Target, a phosphopantetheine binding protein from Chitinophagaceae: MEVKDKIRAFIVKNMSVWDDDIVLADTDNIFEKGFVNSLFAMQLLNFAEQEFNITIDNSEIDIANFSSVSNMEQLVTRKLLLLHAR

Starting design, an 88-residue helical minibinder: NSLDERARRIFEKAQLALELSRYMTKEEREEFLRELQRLAEKGPITEEDIFDVAEEIAERREGDPDTEEDTAKIREVIERYRKRLAAQ

Predicted complex (target, then binder):
Amino acid sequence: MEVKDKIRAFIVKNMSVWDDDIVLADTDNIFEKGFVNSLFAMQLLNFAEQEFNITIDNSEIDIANFSSVSNMEQLVTRKLLLLHAR
Amino acid sequence: NSLDERARRIFEKAQLALELSRYMTKEEREEFLRELQRLAEKGPITEEDIFDVAEEIAERREGDPDTEEDTAKIREVIERYRKRLAAQ
């Protein structure tokens, strides 16, 4: 399963508690949709580190990186590339 | 920008939780998040809620030399964030 597909599945699973008919486009801003609270953000960060075996730096924890599936995929991909470039 | 400010506050709590979780075992991290989820059922999670749950984990393993350094790190993170909150 691709990085983007794993991220989308995690987010949609959280959202299905609210509405089974929700469709999440990869570029949708999840903060604008009102789906994100502090607990979900905590779970999302833990999921990203554990699922992809990366370390997310404090400076990378921002809305630019975590506002959409596409932005999260780009962050994860960059972190994975940096790990393998060593 | 009210969206950016709300997101910033959300991520401040999430960043705190992530920093603390790095000094926990996998089992402790799962317990940490599970307890925070239980508290969230009662209302919005506060920074003090996060401190309290992390301190419970630290207290449980107090005196164990194998985890002493990680336990000290948990307490350092809590102290740093308390100072930041007091300055706001």

The site is a mostly helical face of the target, with a hydrophobic surface formed by F31, L39, A41, M42, L45, I61, I63 and F66. Polar target residues lie alongside, including E32, N37, S38, N46, E49, N58 and D62. The starting binder lays helix 1 across this face, from its L3 to its R22. Binder L33, Q37 and A40 in helix 2, I45 in the following loop and I50 in helix 3 complete the interface. All structures and binding changes described here are computational predictions, and none has been measured.

Each mutant is built on the best design so far, called the baseline, and compared with it. Replacements always refer to the binder, and they carry forward only when a mutant becomes the baseline.

For binding to the target, A14M/L33Q is predicted to be harmful. Binder A14 in helix 1 rests against target A41 and M42, whereas the longer methionine touches target F31, S38, A41 and I63, and the binder shifts on the site. In helix 2, Q33 adds a hydrogen bond to target N46, which leucine could only lean on. The extra bulk at position 14 may unseat the helix, but the two replacements cannot be separated. The starting design remains the baseline.

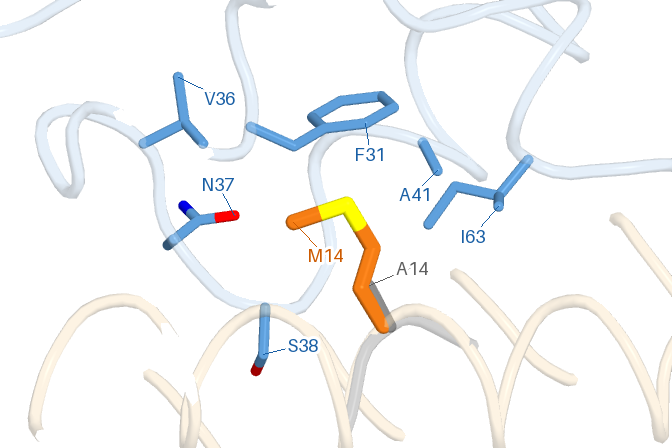
A14M near target F31, S38, A41 and I63, with the old binder laid onto the new pose, the old side chain gray, the new one orange and target residues blue. Dashes in these pictures mark polar contacts in a single prediction; the text counts only contacts that most of the models share.

Following S21L/A40Q, predicted affinity increases over the baseline. Binder S21 in helix 1 has no lasting contact, while leucine there reaches target M42, a good partner for a nonpolar side chain. In helix 2, Q40 keeps alanine's contact with target L39 and extends to target N37. The binder also settles differently, bringing its A14 against target F31 and S38. Covering more hydrophobic surface is a plausible source of the gain. Both replacements enter the baseline.

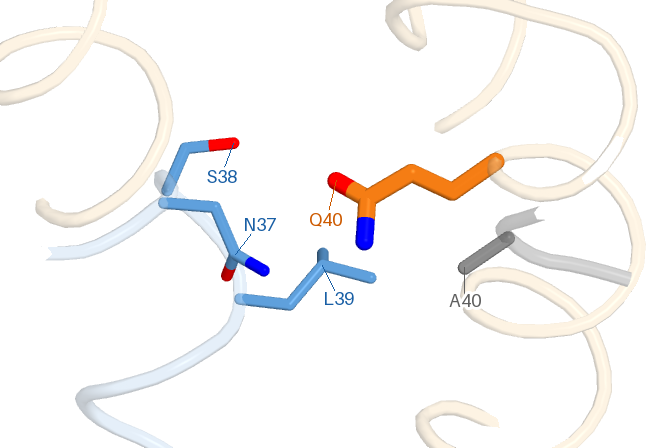
A40Q beside target N37, S38 and L39.

Modelled binding under F11L/K13Q is improved. Both positions are in helix 1. Leucine keeps the phenylalanine's contacts with target F31 and E32 and gives up target I63, which binder A14 now meets. Where K13 only grazes target S38, glutamine forms a hydrogen bond, its amide being well suited to a serine. Binder Q15 and R22 also gain hydrogen bonds to the target backbone, at I63 and N58 respectively, suggesting a better seated helix. This mutant becomes the baseline, with credit going to the pair.

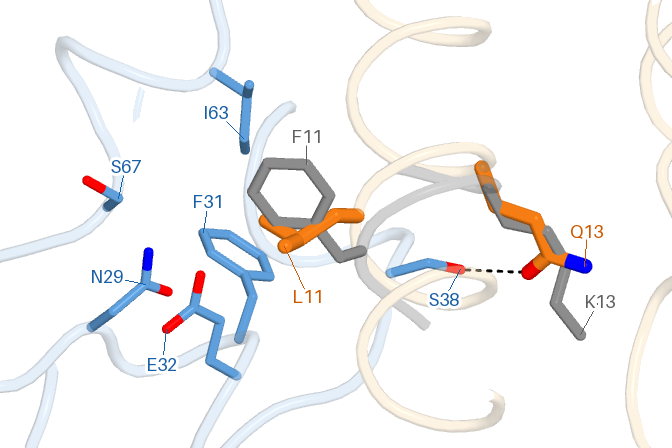
F11L/K13Q with target F31, E32, S38 and I63.

L18Q/E19Q leaves computed affinity diminished versus the baseline. In the baseline, L18 of helix 1 now occupies a largely hydrophobic pocket lined by target A41, M42, I61, D62, I63 and F66. Glutamine leaves this pocket to lie against target L45 and hydrogen bond with target E49, while binder Q19 only brushes target N58, where E19 had no steady partner. Binder Q15 and R22 lose hydrogen bonds to the target backbone. The new contacts apparently do not repay these losses.

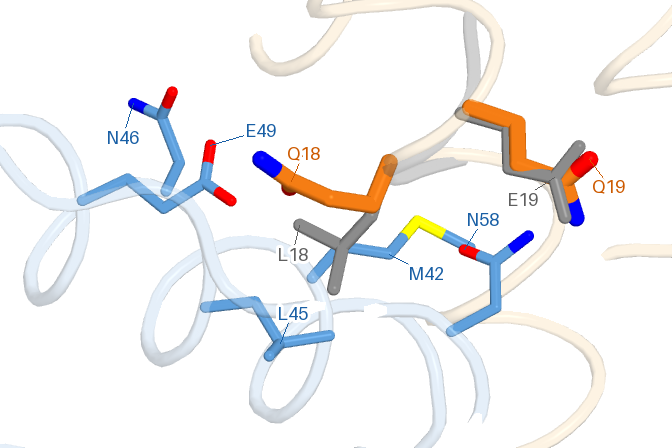
L18Q/E19Q near target L45, E49 and N58, with the old binder laid onto the new pose.

For predicted binding, L3I/D70G is inconsequential. Binder position 3, at the start of helix 1, touches the target in the starting design but no longer does so reliably, as either leucine or isoleucine. Position 70 in helix 4 is likewise out of contact before and after, which probably explains the lack of effect. Neither replacement is kept.

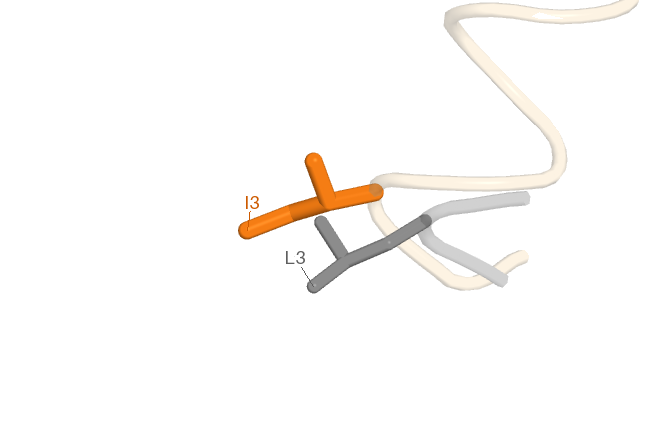
L3I, with no target residue near enough to be drawn.

Following L3I/L18Q, expected affinity decreases relative to the baseline. Binder I3 again stays clear of the target. This time Q18 remains at the pocket, touching target A41, I61 and F66 but losing M42, D62 and I63. Since L3I was tolerated in the preceding mutant, L18Q is the likely cause. An amide pays to shed its water, and here it finds no hydrogen bond with the target in return.

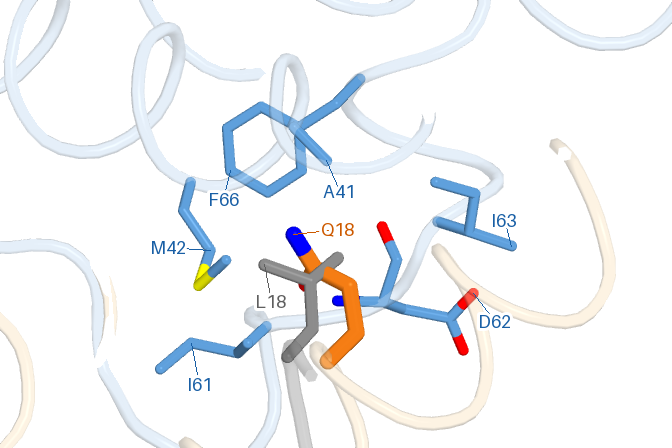
L18Q among target A41, M42, I61, D62, I63 and F66.

Binding under A17I/L18Q is predicted to be impaired. In helix 1, isoleucine extends alanine's contact with target M42 to target S38 and L39. Binder Q18 now does find hydrogen bonds in the pocket, to the backbone of target A41 and D62, but binder Q15 and R22 lose theirs to the backbone of target I63 and N58. Even with polar partners, glutamine seems a poor substitute for this leucine.

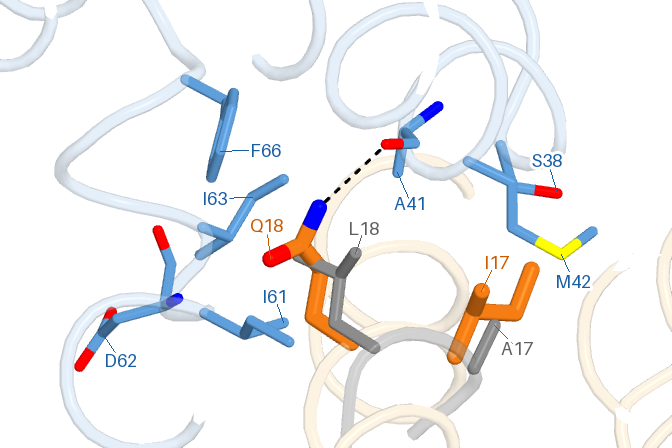
A17I/L18Q with target S38, A41, M42, D62 and F66.

Q15S/Q40A retains the modelled affinity of the baseline. The short serine in helix 1 loses glutamine's hydrogen bond to the backbone of target I63. Alanine in helix 2 loses the bond to target N37 and only skims target L39. Binder K26 picks up a salt bridge with target E49, which may compensate, but neither lost bond looks essential. The baseline keeps both glutamines.

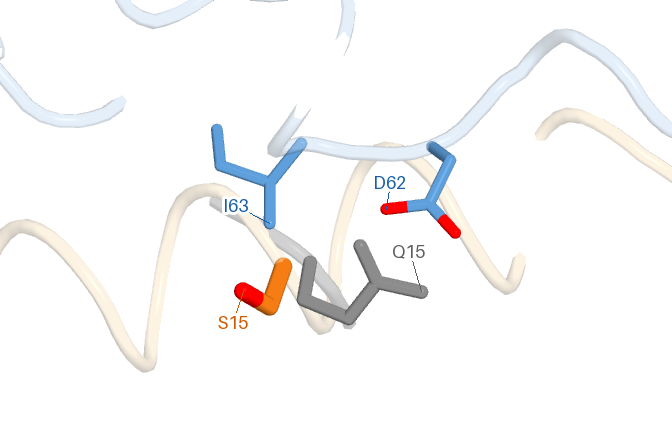
Q15S next to target D62 and I63.

For binding to the target, Q15Y/L18F is computed to be harmful. Tyrosine still lies on target I63 but makes no bond to its backbone. Phenylalanine touches the same pocket residues as leucine, yet binder R22 loses packing and a hydrogen bond at target N58, and binder A14 parts from target S38. The aromatic rings may be too bulky for helix 1 to sit closely, although neither is tested alone.

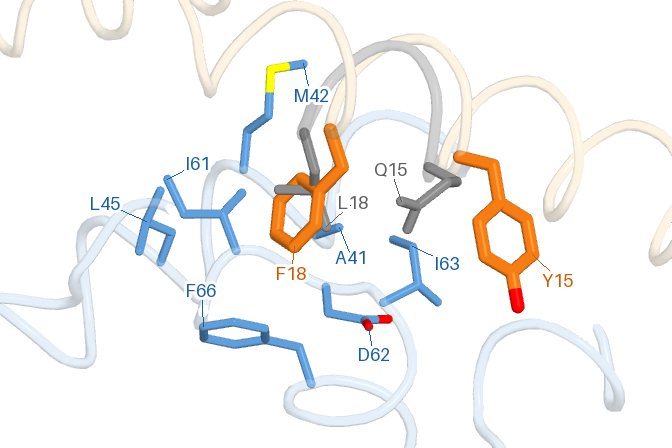
Q15Y/L18F against target A41, M42, I61, I63 and F66.

Following Q13S/R22W, predicted affinity decreases sharply. In the baseline, R22 of helix 1 packs against target N58 and I61, hydrogen bonds to their backbones and forms a salt bridge with target D62. Tryptophan spreads over target I56, D57, N58 and I61 but makes none of those polar links. Binder S13 also drops the hydrogen bond to target S38. Losing the arginine network is probably the larger cost, since a neutral ring cannot supply its charge or its array of donors.

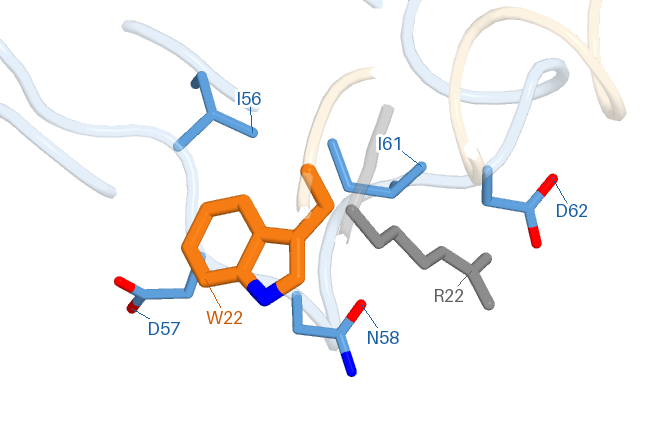
R22W near target I56, D57, N58, I61 and D62.

Modelled binding under Q15K/E27S is preserved. Lysine stays against target I63 without glutamine's bond to the backbone, again suggesting that this bond is dispensable. Position 27 in helix 2 has no stable target contact as either glutamate or serine. Some packing along helix 1 is exchanged, and the baseline stands.

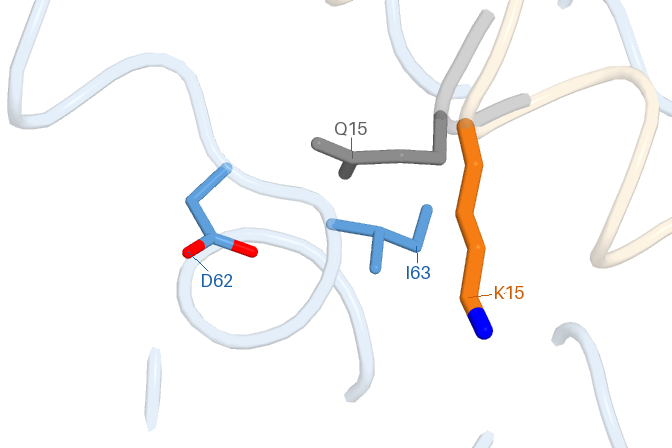
Q15K beside target D62 and I63.

R22N/L36I leaves computed affinity greatly diminished versus the baseline. Binder N22 keeps only a main-chain hydrogen bond to target N58, losing the contacts with target I61 and the salt bridge to target D62. In helix 2, isoleucine retains leucine's contact with target L39 and adds target M42. The visible losses are all at position 22, which suggests that a short, neutral amide cannot do arginine's work.

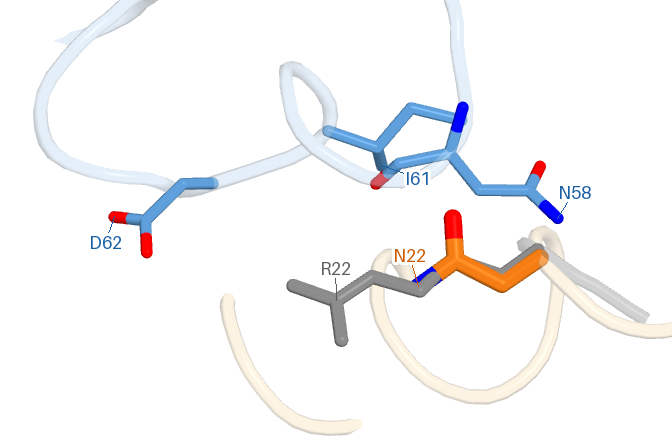
R22N with target N58, I61 and D62.

For predicted binding, L18M/L36K is very harmful. Methionine stays in the pocket but no longer meets target M42 or D62, and binder Q15 and R22 lose hydrogen bonds to the target backbone. Lysine still touches target L39, as L36 does, but brings a charge toward that hydrophobic side chain. A poorer pocket fit and an awkwardly placed charge could both contribute, and their shares are unknown.

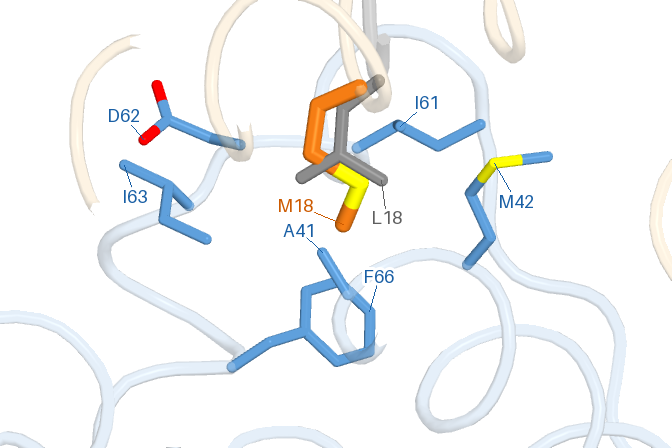
L18M among target A41, M42, I61, D62, I63 and F66.

Following L18K/K26Y, expected affinity decreases from the baseline. Binder K18 lies outside the pocket, against target L45, forming a salt bridge with target E49 and a hydrogen bond to the backbone of target I56. The whole binder shifts, and its L3 returns to target F31 and E32. Position 26 in helix 2 makes no steady contact either way. Lysine's new partners apparently fall short of replacing the leucine's packing.

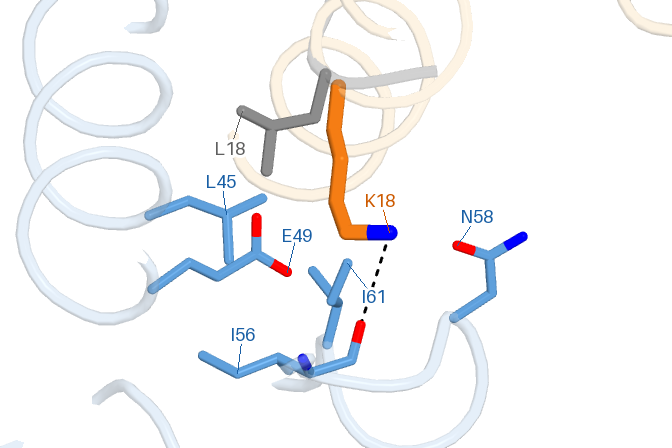
L18K near target L45, E49 and I56, with the old binder laid onto the new pose.

Binding under A17M/R60K is predicted to be preserved. Methionine in helix 1 reaches target S38 and L39 as well as M42, alanine's partner, while position 60 in helix 3 stays away from the target. There seems to be room for a larger side chain at position 17, but the added contact brings no clear benefit and the mutant is not kept.

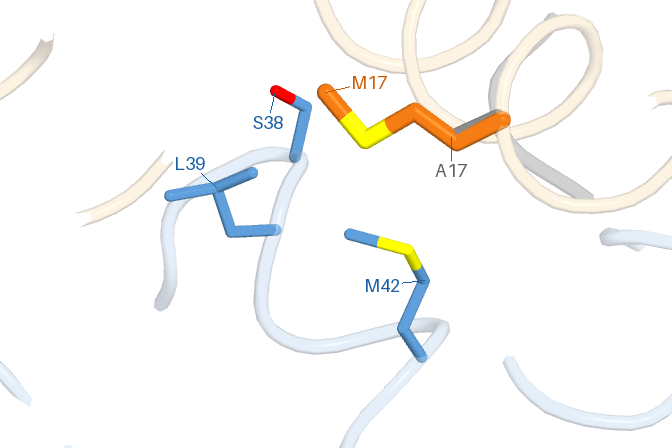
A17M beside target S38, L39 and M42.

L11I/Q37A retains the computed affinity of the baseline. Isoleucine holds leucine's contacts with target F31 and E32 and adds target I63. In helix 2, Q37 only grazes target L39 and Q43, and alanine still grazes L39. A conservative swap paired with trimming a marginal contact plausibly changes little, and the baseline stays.

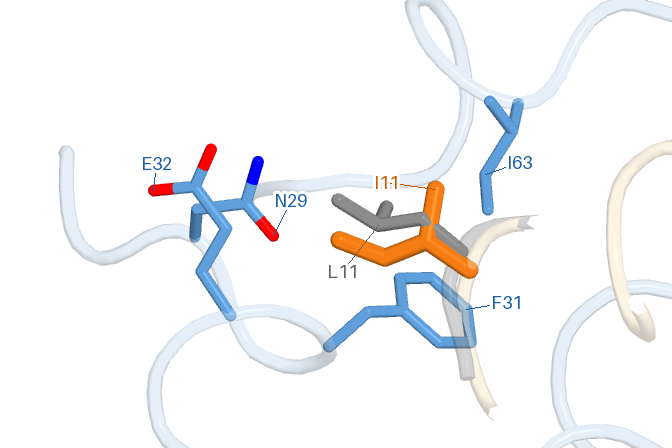
L11I with target N29, F31, E32 and I63.

For modelled binding, Q15K/Q40N is inconsequential. Lysine again lies on target I63 without bonding to its backbone, and the shorter asparagine keeps target L39 but loses the hydrogen bond to target N37. Binder R29 gains a bond to target N58. As with Q15S/Q40A, these glutamines appear replaceable, though the baseline keeps them.

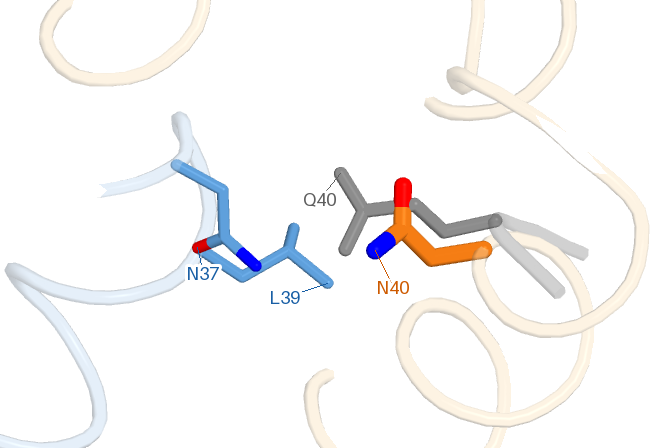
Q40N next to target N37 and L39.

Following R22N/F32S, predicted affinity decreases steeply. Asparagine manages a hydrogen bond to target N58 and touches target I61, but the salt bridge to target D62 is gone. In helix 2, serine scarcely reaches target M42, which F32 covers. That lost packing may add to the cost, but the feature shared with Q13S/R22W and R22N/L36I is the removal of arginine.

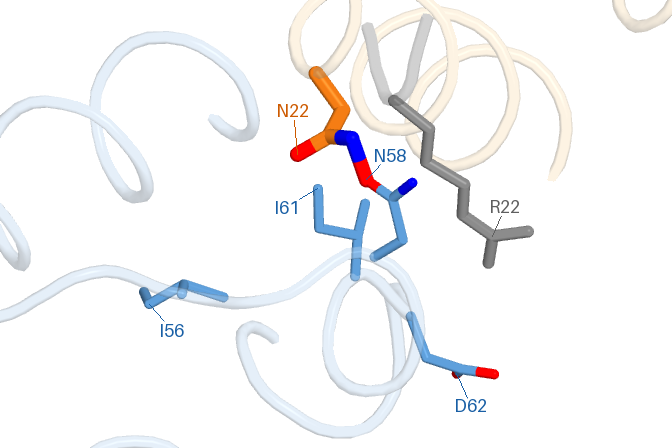
R22N near target I56, N58, I61 and D62.

Computed binding under L18H/E41A is preserved. Histidine gives up most of the pocket, lying against target L45 and I61 and hydrogen bonding to target E49, N58 and the backbone of I56. The binder shifts, with its L3 and R6 engaging target F31. Binder position 41 in helix 2 is out of contact before and after. This alternative arrangement seems to offset the lost leucine packing, although the contacts do not fully explain why the similar shift with L18K does not. The baseline is unchanged.

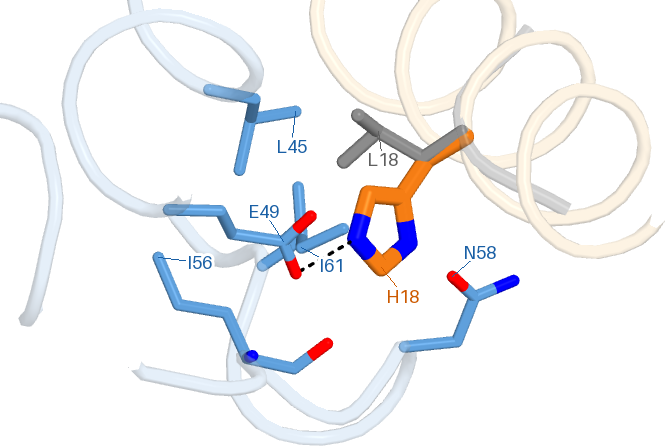
L18H near target L45, E49, I56, N58 and I61, with the old binder laid onto the new pose.

The best design overall carries F11L/K13Q/S21L/A40Q. It is predicted to bind better than the starting design, and its interface is modelled with confidence.

Final sequence: NSLDERARRILEQAQLALELLRYMTKEEREEFLRELQRLQEKGPITEEDIFDVAEEIAERREGDPDTEEDTAKIREVIERYRKRLAAQ

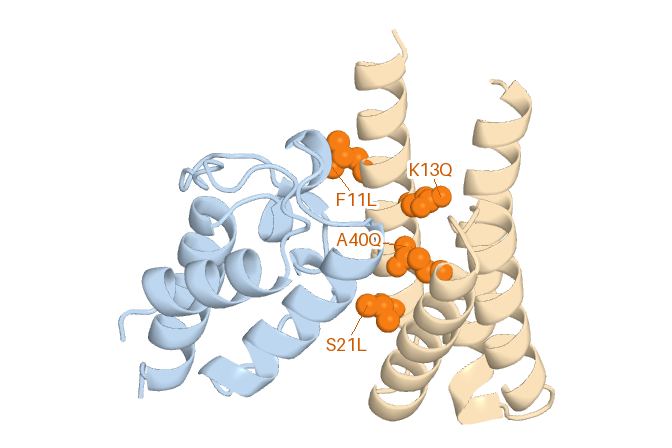
The whole final complex, with the target pale blue, the binder pale orange and the side chains that differ from the start as orange spheres.

The predictions favor a binder whose helix 1 combines close hydrophobic packing with a charged anchor. The clearest preference is for arginine at binder position 22, long enough to bond to the backbone of target N58 and I61 while pairing with target D62. Every mutant lacking it is predicted to bind far worse, though each carries a second replacement. At binder position 18, leucine is favored for the pocket around target A41, M42, I61, I63 and F66. Mutants with glutamine, phenylalanine, methionine or lysine there all fall behind, and only the one with histidine holds level, in a different pose.

Around these anchors, the predictions favor an aliphatic side chain at binder position 11 against target F31, glutamine at 13 bonding to target S38, and leucine at 21 on target M42, with the caveat that these gains come from paired replacements. Binder F32, L33, L36 and I45 supply nonpolar cover for target L39 and M42. Binder positions 15, 17, 37 and 40 tolerate some variation. The changes to avoid are removing R22 or displacing L18 without adequate compensation and, less certainly, adding bulk at A14 or putting polar side chains at binder positions 32 and 36.